# Changing an antibody Fv against a DUF982 domain-containing protein from Labrys

Target sequence: MDKRNIMDTLPWSRPVQFETDVGSHRVLVSTEEAFHYLLNNWPSIPRPRFFDAKRACLDVLAGTGEPEDARTAFIAVCEEAHVHVTQ

Starting Fv, numbered sequentially along each chain: VH: EVQLVQSGAEVKKPGESLKISCKGSGYKFIYLYIGWVRQMPGKGLEWMGDINPYKSEATYSEKFKVQVTISADKSISTAYLQWSSLKASDTAMYYCARLNRFEDVKRGLGSEYWGQGTLVTVSS VL: DIVMTQTPLSLSVTPGQPASISCRSSQSLLDSDGDNLLHWYLQKPGQSPQLLIYKASNRASGVPDRFSGSGSGTDFTLKISRVEAEDVGVYYCSQDLQDPITFGQGTKVEIK

Predicted structure:
Amino acid sequence: MDKRNIMDTLPWSRPVQFETDVGSHRVLVSTEEAFHYLLNNWPSIPRPRFFDAKRACLDVLAGTGEPEDARTAFIAVCEEAHVHVTQ
Amino acid sequence: EVQLVQSGAEVKKPGESLKISCKGSGYKFIYLYIGWVRQMPGKGLEWMGDINPYKSEATYSEKFKVQVTISADKSISTAYLQWSSLKASDTAMYYCARLNRFEDVKRGLGSEYWGQGTLVTVSS
Amino acid sequence: DIVMTQTPLSLSVTPGQPASISCRSSQSLLDSDGDNLLHWYLQKPGQSPQLLIYKASNRASGVPDRFSGSGSGTDFTLKISRVEAEDVGVYYCSQDLQDPITFGQGTKVEIK
């Protein structure tokens, strides 16, 4: 894990593993990683949970949101898009 | 805690250049826009423009577009407002404010955090 | 540009009495999600603006419940149920629905 300022990059209590392609998985450990994934790599047509998750992640990075809420929101995006998640 | 700390007051003459700063802390600086607001003596608030620190992309209100430059140095979490040639009419208080938004993320809560202001006095 | 018009521009209030400030926009501030992108700020003497109310009716963190906002579309109201000495300053409404962000002229609230 990067040794950046902990106030700026709060890790999640548990990683999130999700399927990116058949047989391929990605593991995310922090809100910043999840935010970058949603901004740059999300392959599905955006749906309501996708926008909620970007907002939740941004709130954490802004210093006002809780990392665990962003984690929960990311899992909801995966569920909305029918992406398999291992918690 | 989230803070925006601005550089100190300036007394300048017409024609001089100036660069004032706004340093953000307590959050991930590159993920929220910083806006600049002018308040002329005894007057209201005017939005000058803002910057996306992640992409180093600034936008300006039409009134200020050719008068100032907005920039950022993300390595030191600092946004800047800059004049190449000051005029007496630039005498004002200048605030930075953090916009609660980023690119296409849904708009947030207005501007919760403001710098303390930088008084710029330009006189002959 | 969206023009924001505040009334009154000045208000002198006896402590403990209510105050009401109106803000009217030149066009609707409703976004596609049904949110009114209208915010209220207080600038106390010698201080930076502080956010009081966001999205027309939501109090910002730490703002006392004597402050309330209402309205939709083009007509908005800020109410202070019982004005206290620390409430003096200039109140601004602001929209961030469209660029550029614009402010009302400000309403100066004083204690008489």

All structures and binding outcomes described here are computed predictions, not measurements.

## Heavy-chain Y to L at position 54, N to L at 100, R to V at 101, Y to F at 113

The starting Fv is the first template. Its Y54 rests against target H36 and its N100 hydrogen-bonds to target R55, while R101 and Y113 graze target L58 and T64, respectively.

With these changes, the binder is predicted to bind the target much as before, so the template stays. Heavy-chain L100 meets target L58, but L54 loses contact and both heavy-chain hydrogen bonds to R55 disappear. Gains and losses possibly cancel.

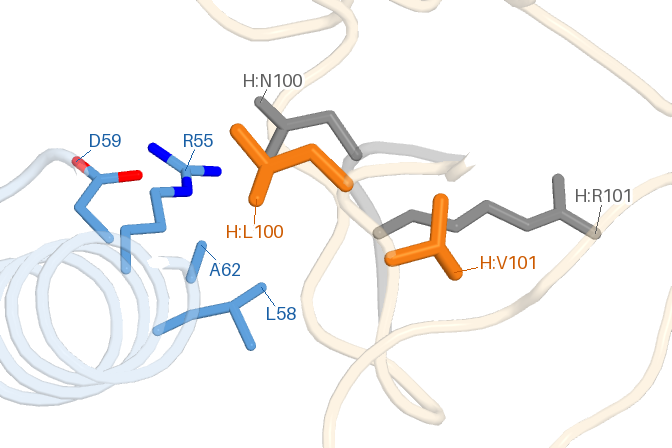
Heavy-chain N to L at 100 and R to V at 101 (old gray, new orange), with target R55 and L58 (blue). The close-ups each come from a single predicted structure, whose polar contacts are dashed; only those that persist from model to model count as bonds in the text.

## Heavy-chain L to M at position 32, P to T at 53, D to P at 104, V to I at 105

Heavy-chain L32 touches target L58 and A62, D104 pairs with target K54, and V105 lies against target F35, K54, R55 and L58. P53 makes no lasting contact.

Put simply, these changes are predicted to make the binder stick far less tightly. No reliable binding geometry emerges. Proline cannot keep the salt bridge, but any of the four changes could contribute.

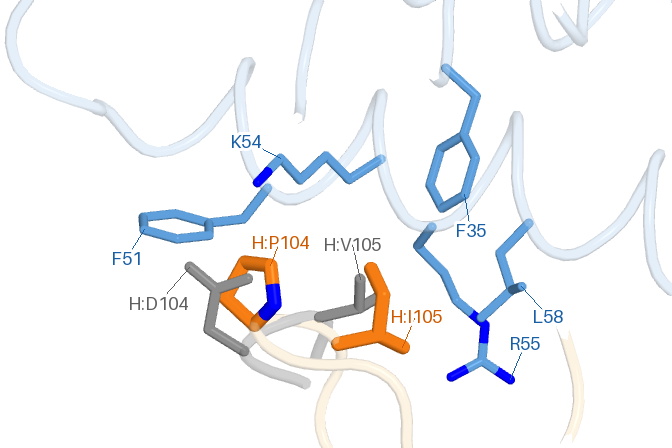
Heavy-chain V to I at 105 and D to P at 104, with target F35 and K54.

## Heavy-chain G to T at position 26, Y to F at 27, Y to H at 31, F to Y at 102

Heavy-chain G26 grazes target G63, Y27 touches target A62, Y31 hydrogen-bonds to target E32 and H36, and F102 nestles against target F35, L39 and L58.

One would expect this design, compared with the template, to bind far more weakly. Its placement is uncertain. Histidine may fall short of tyrosine's partners, and a hydroxyl at 102 may suit the nonpolar patch poorly.

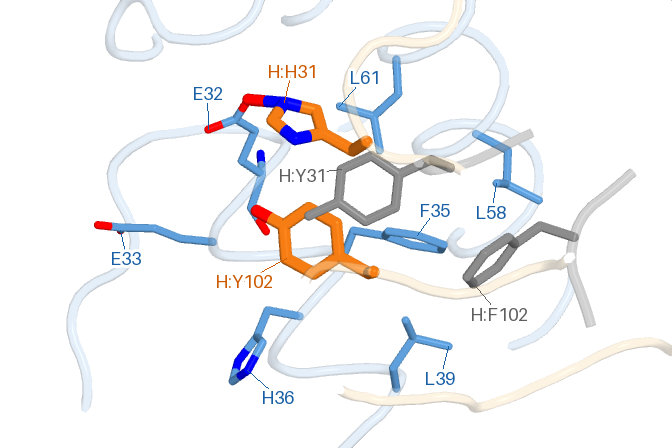
Heavy-chain Y to H at 31 and F to Y at 102, with target E32, F35 and H36.

## Heavy-chain Y to N at position 27, K to Y at 28, F to I at 102, V to L at 105

Heavy-chain K28 forms a salt bridge with target E32 and a backbone hydrogen bond with target L61. Y27, F102 and V105 supply the packing already described.

With these changes, the predictions suggest, the binder may well bind far less avidly. No dependable complex is modelled, perhaps because a charge pair and two contacting rings go together.

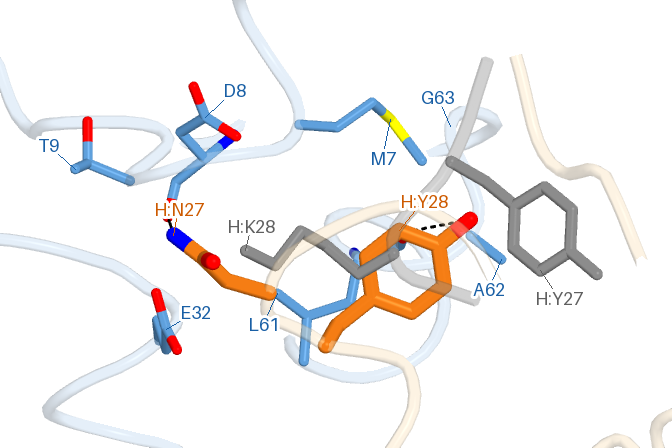
Heavy-chain K to Y at 28 and Y to N at 27, with target E32, L61 and A62.

## Heavy-chain N to V at position 100

This change alone replaces the amide that hydrogen-bonds to target R55.

Put simply, valine is expected to make the binder stick far less tightly, and its contacts cannot be assigned. Since the L100 design tolerates losing that bond, valine's branching near the backbone may be the difficulty.

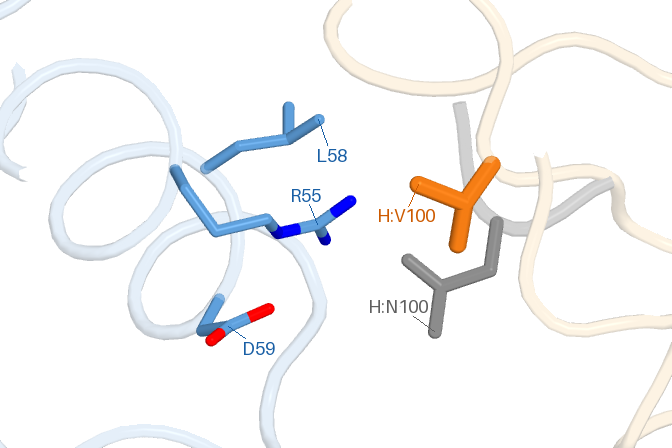
Heavy-chain N to V at 100, overlaid on the template's pose, with target R55, L58 and D59.

## Heavy-chain K to R at position 106

Heavy-chain K106 hydrogen-bonds through its backbone to target R55.

One would expect the arginine design to bind more tightly than the template, and on that prediction it becomes the new template. R106 only brushes R55, which does not explain the gain. The loop may settle differently: heavy-chain N100 now lacks a steady partner, while R107 forms a salt bridge with target D59 and a hydrogen bond with target T64.

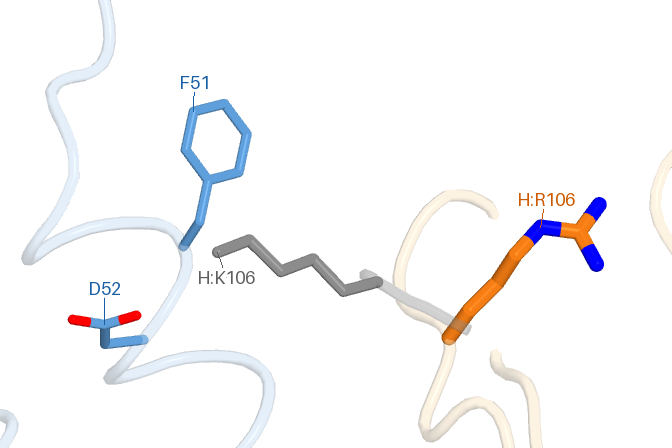
Heavy-chain K to R at 106, with target F51 and D52.

## Heavy-chain L to F at position 32, V to I at 105, R to P at 107, S to L at 111

Heavy-chain L32, V105 and R107 all touch target L58, and R107 also holds target D59 and T64. S111 has no steady partner.

With these changes, the binder is expected to bind far less avidly. Its position is unresolved, though the larger ring at 32 could crowd the target helix.

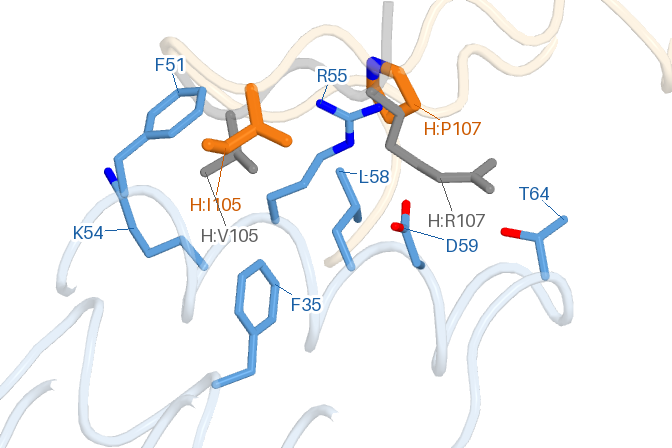
Heavy-chain V to I at 105 and R to P at 107, with target L58 and D59.

## Heavy-chain N to Y at position 100

In this template, heavy-chain N100 makes no lasting target contact.

Put simply, tyrosine is predicted to make the binder stick less tightly. Y100 hydrogen-bonds to target D59 and T64 and touches target A62. Heavy-chain R107 uses all three in the template, so the two side chains may compete.

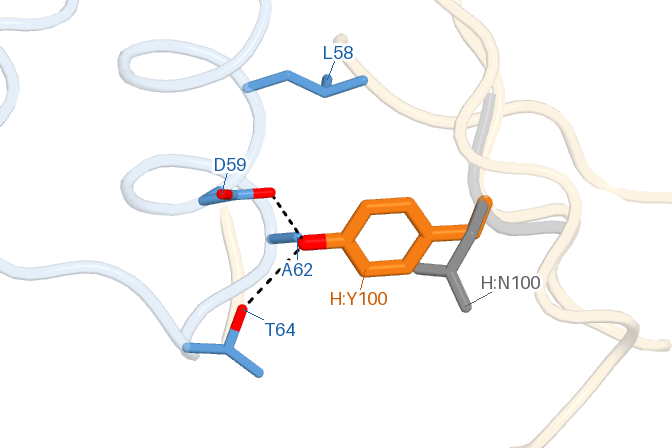
Heavy-chain N to Y at 100, with target D59, A62 and T64.

## Heavy-chain K to V at position 28, Y to K at 31, L to G at 32, R to Y at 98

Heavy-chain K28 and Y31 engage target E32 and L61, L32 covers target L58 and A62, and R98 hydrogen-bonds to the target's A62 backbone.

One would expect this design to bind far more weakly than the template. No trustworthy arrangement emerges, plausibly because several neighboring anchors vanish at once.

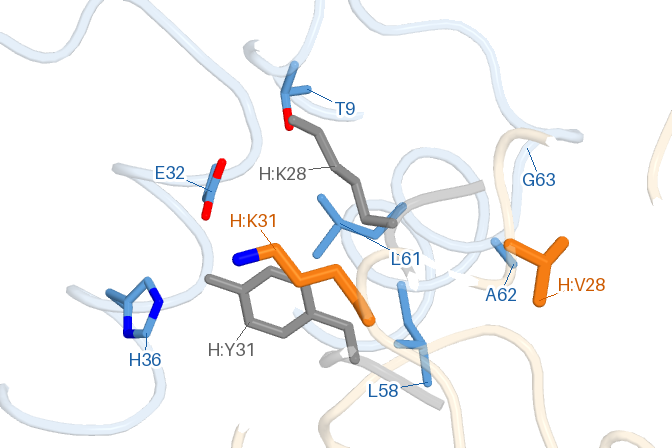
Heavy-chain Y to K at 31 and K to V at 28, overlaid on the template's pose, with target E32 and L61.

## Heavy-chain N to D at position 52, N to Y at 100, V to I at 105, R to P at 107

Heavy-chain N52 and N100 lack steady partners, V105 touches target K54 and L58, and R107 pairs with target D59.

With these changes, the binder is predicted to bind more avidly, and all four join R106 in the template. Heavy-chain Y100 now hydrogen-bonds to target R55 and D59 and lies against target L58. I105 adds contact with target F35, P107 leans on target R55, and heavy-chain D52 remains unengaged.

Removing R107 may free D59 for the tyrosine, which is unfavorable alone, although no single change can take the credit. I105 and P107 also occur in the rejected design carrying F32 and L111, so context evidently matters.

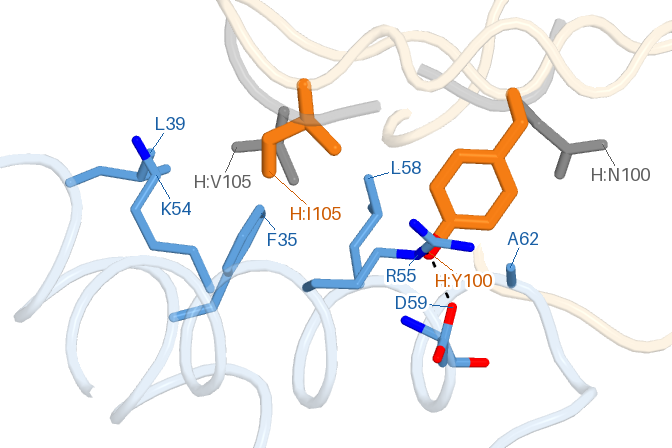
Heavy-chain V to I at 105 and N to Y at 100, with target F35, R55 and D59.

## Heavy-chain G to S at position 26

Heavy-chain G26 only skims target G63.

Put simply, serine is expected to make the binder stick far less tightly. No reliable complex results, and so faint a contact cannot explain the loss. The loop may need a backbone conformation that favors glycine.

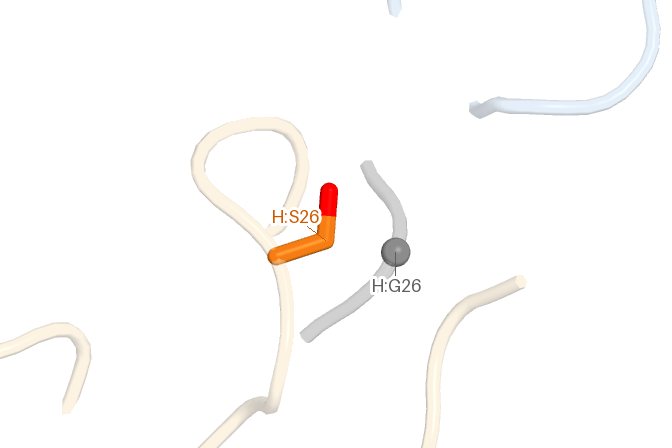
Heavy-chain G to S at 26, overlaid on the template's pose, with no target residue close enough to draw.

## Heavy-chain K to Q at position 28

Heavy-chain K28 pairs with target E32 and bonds backbone to backbone with target L61.

One would expect the glutamine design to bind about as tightly as the template, which is retained. Q28 keeps the L61 contacts and hydrogen-bonds to target N5, perhaps offsetting the lost salt bridge.

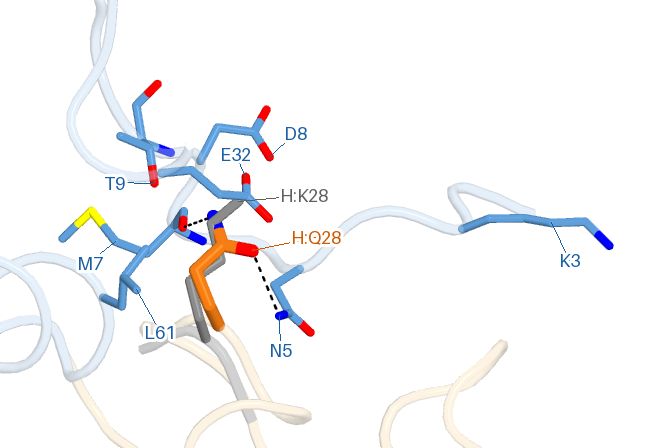
Heavy-chain K to Q at 28, with target N5, E32 and L61.

## Heavy-chain P to T at position 53, Y to N at 100, P to R at 107, L to G at 109

Heavy-chain Y100 holds target R55 and D59, P107 rests on R55, and L109 brushes it. P53 has no steady partner.

With these changes, the predictions indicate that the binder may well bind far less avidly. It shifts on the target, and although R107 regains target D59, N100 is unengaged. Heavy-chain L32, Y54 and D104 lose target L58, H36 and K54, respectively, suggesting that the disturbance spreads across the interface.

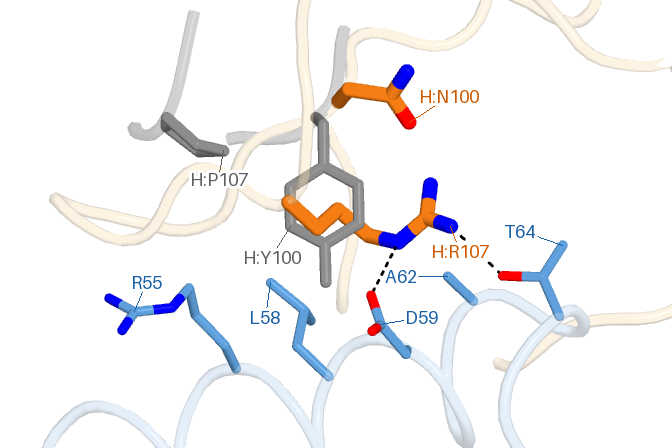
Heavy-chain Y to N at 100 and P to R at 107, with target R55 and D59.

## Heavy-chain L to F at position 32, Y to R at 54, D to F at 104, P to L at 107

In order, the original residues contact target L58 and A62, H36, K54, and R55.

Put simply, these changes are predicted to make the binder stick far less tightly. Its contacts are uncertain, but added bulk and the lost K54 salt bridge are plausible causes.

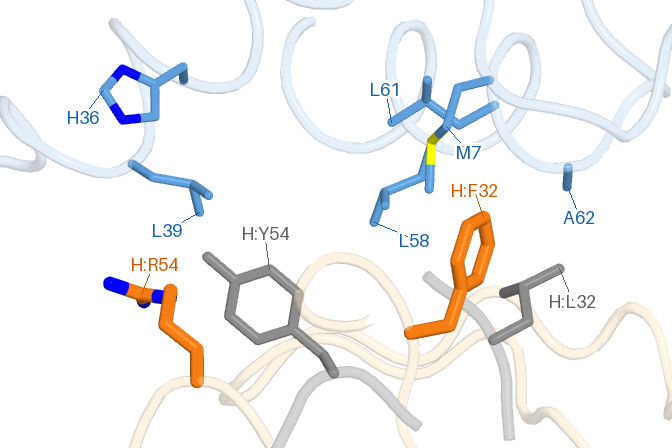
Heavy-chain L to F at 32 and Y to R at 54, with target H36, L58 and A62.

## Heavy-chain L to D at position 109

Heavy-chain L109 makes only glancing contact with target R55.

One would expect the aspartate design to bind far more weakly than the template. The binder shifts, and D109 finds no steady target partner. Leucine may support the loop's shape in a way that a charged residue cannot.

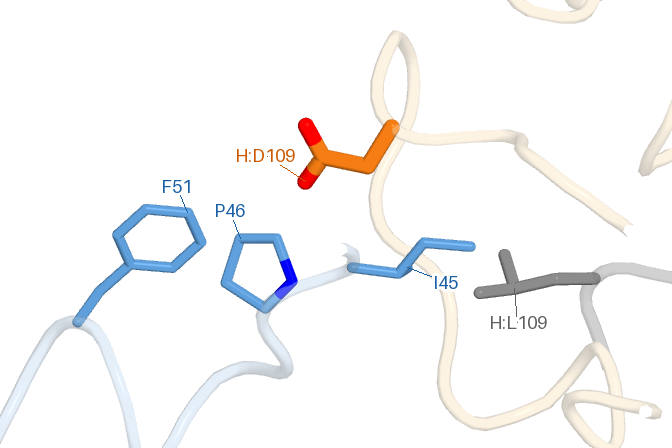
Heavy-chain L to D at 109, with the template overlaid on the new pose beside target I45, P46 and F51.

## Heavy-chain K to R at position 28, R to L at 98, F to L at 102, I to Y at 105

Heavy-chain K28 pairs with target E32, R98 bonds to target A62, and F102 and I105 share target F35 and L58.

With these changes, the binder is predicted to bind far less avidly. It cannot be placed reliably, possibly because the hydrogen bond from 98 is lost and the nonpolar surfaces no longer fit.

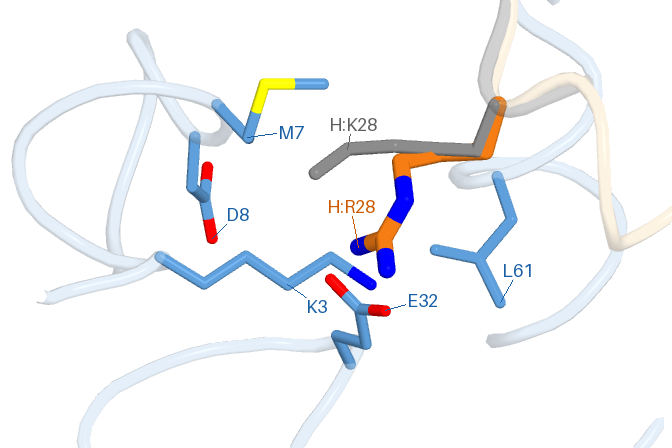
Heavy-chain K to R at 28, overlaid on the template's pose, with target E32 and L61.

## What the target wants from a binder

The best design carries heavy-chain D52, Y100, I105, R106 and P107, with no light-chain changes. Its interface is confidently modelled, and it is predicted to bind far more tightly than the starting Fv.

Final sequence: VH: EVQLVQSGAEVKKPGESLKISCKGSGYKFIYLYIGWVRQMPGKGLEWMGDIDPYKSEATYSEKFKVQVTISADKSISTAYLQWSSLKASDTAMYYCARLYRFEDIRPGLGSEYWGQGTLVTVSS VL: DIVMTQTPLSLSVTPGQPASISCRSSQSLLDSDGDNLLHWYLQKPGQSPQLLIYKASNRASGVPDRFSGSGSGTDFTLKISRVEAEDVGVYYCSQDLQDPITFGQGTKVEIK

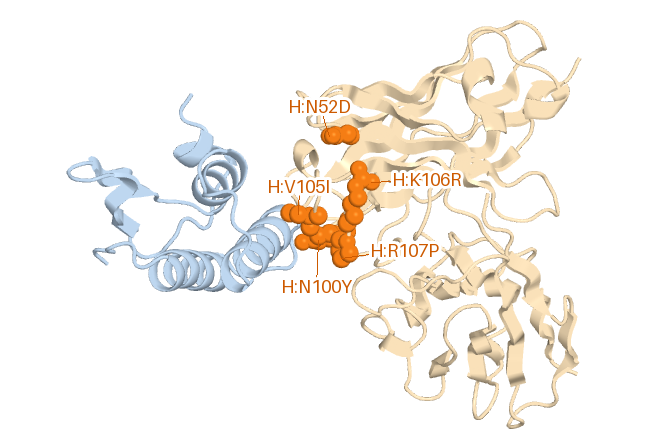
The final complex, with the target pale blue, the binder pale orange and the changed side chains as orange spheres.

The predictions favor nonpolar heavy-chain residues, here L32, F102 and I105, over the helical patch formed by target F35, L39, L58 and A62, with heavy-chain Y27 and Y54 adding packing. Polar partners complete the site: Y31 for target E32 and H36, R98 for the target's A62 backbone, and acidic D104 for target K54. Y100 suits target R55 and D59 when accompanied by heavy-chain D52, I105 and P107. Arginine is preferred to lysine at 106, while position 28 accepts lysine or glutamine.

The clearest changes to avoid, each unfavorable alone in the predictions, are heavy-chain serine at 26, valine at 100 and aspartate at 109, along with tyrosine at 100 while R107 remains. Replacing several anchors together is also risky, and even residues that scarcely reach the target may be needed to shape the loops.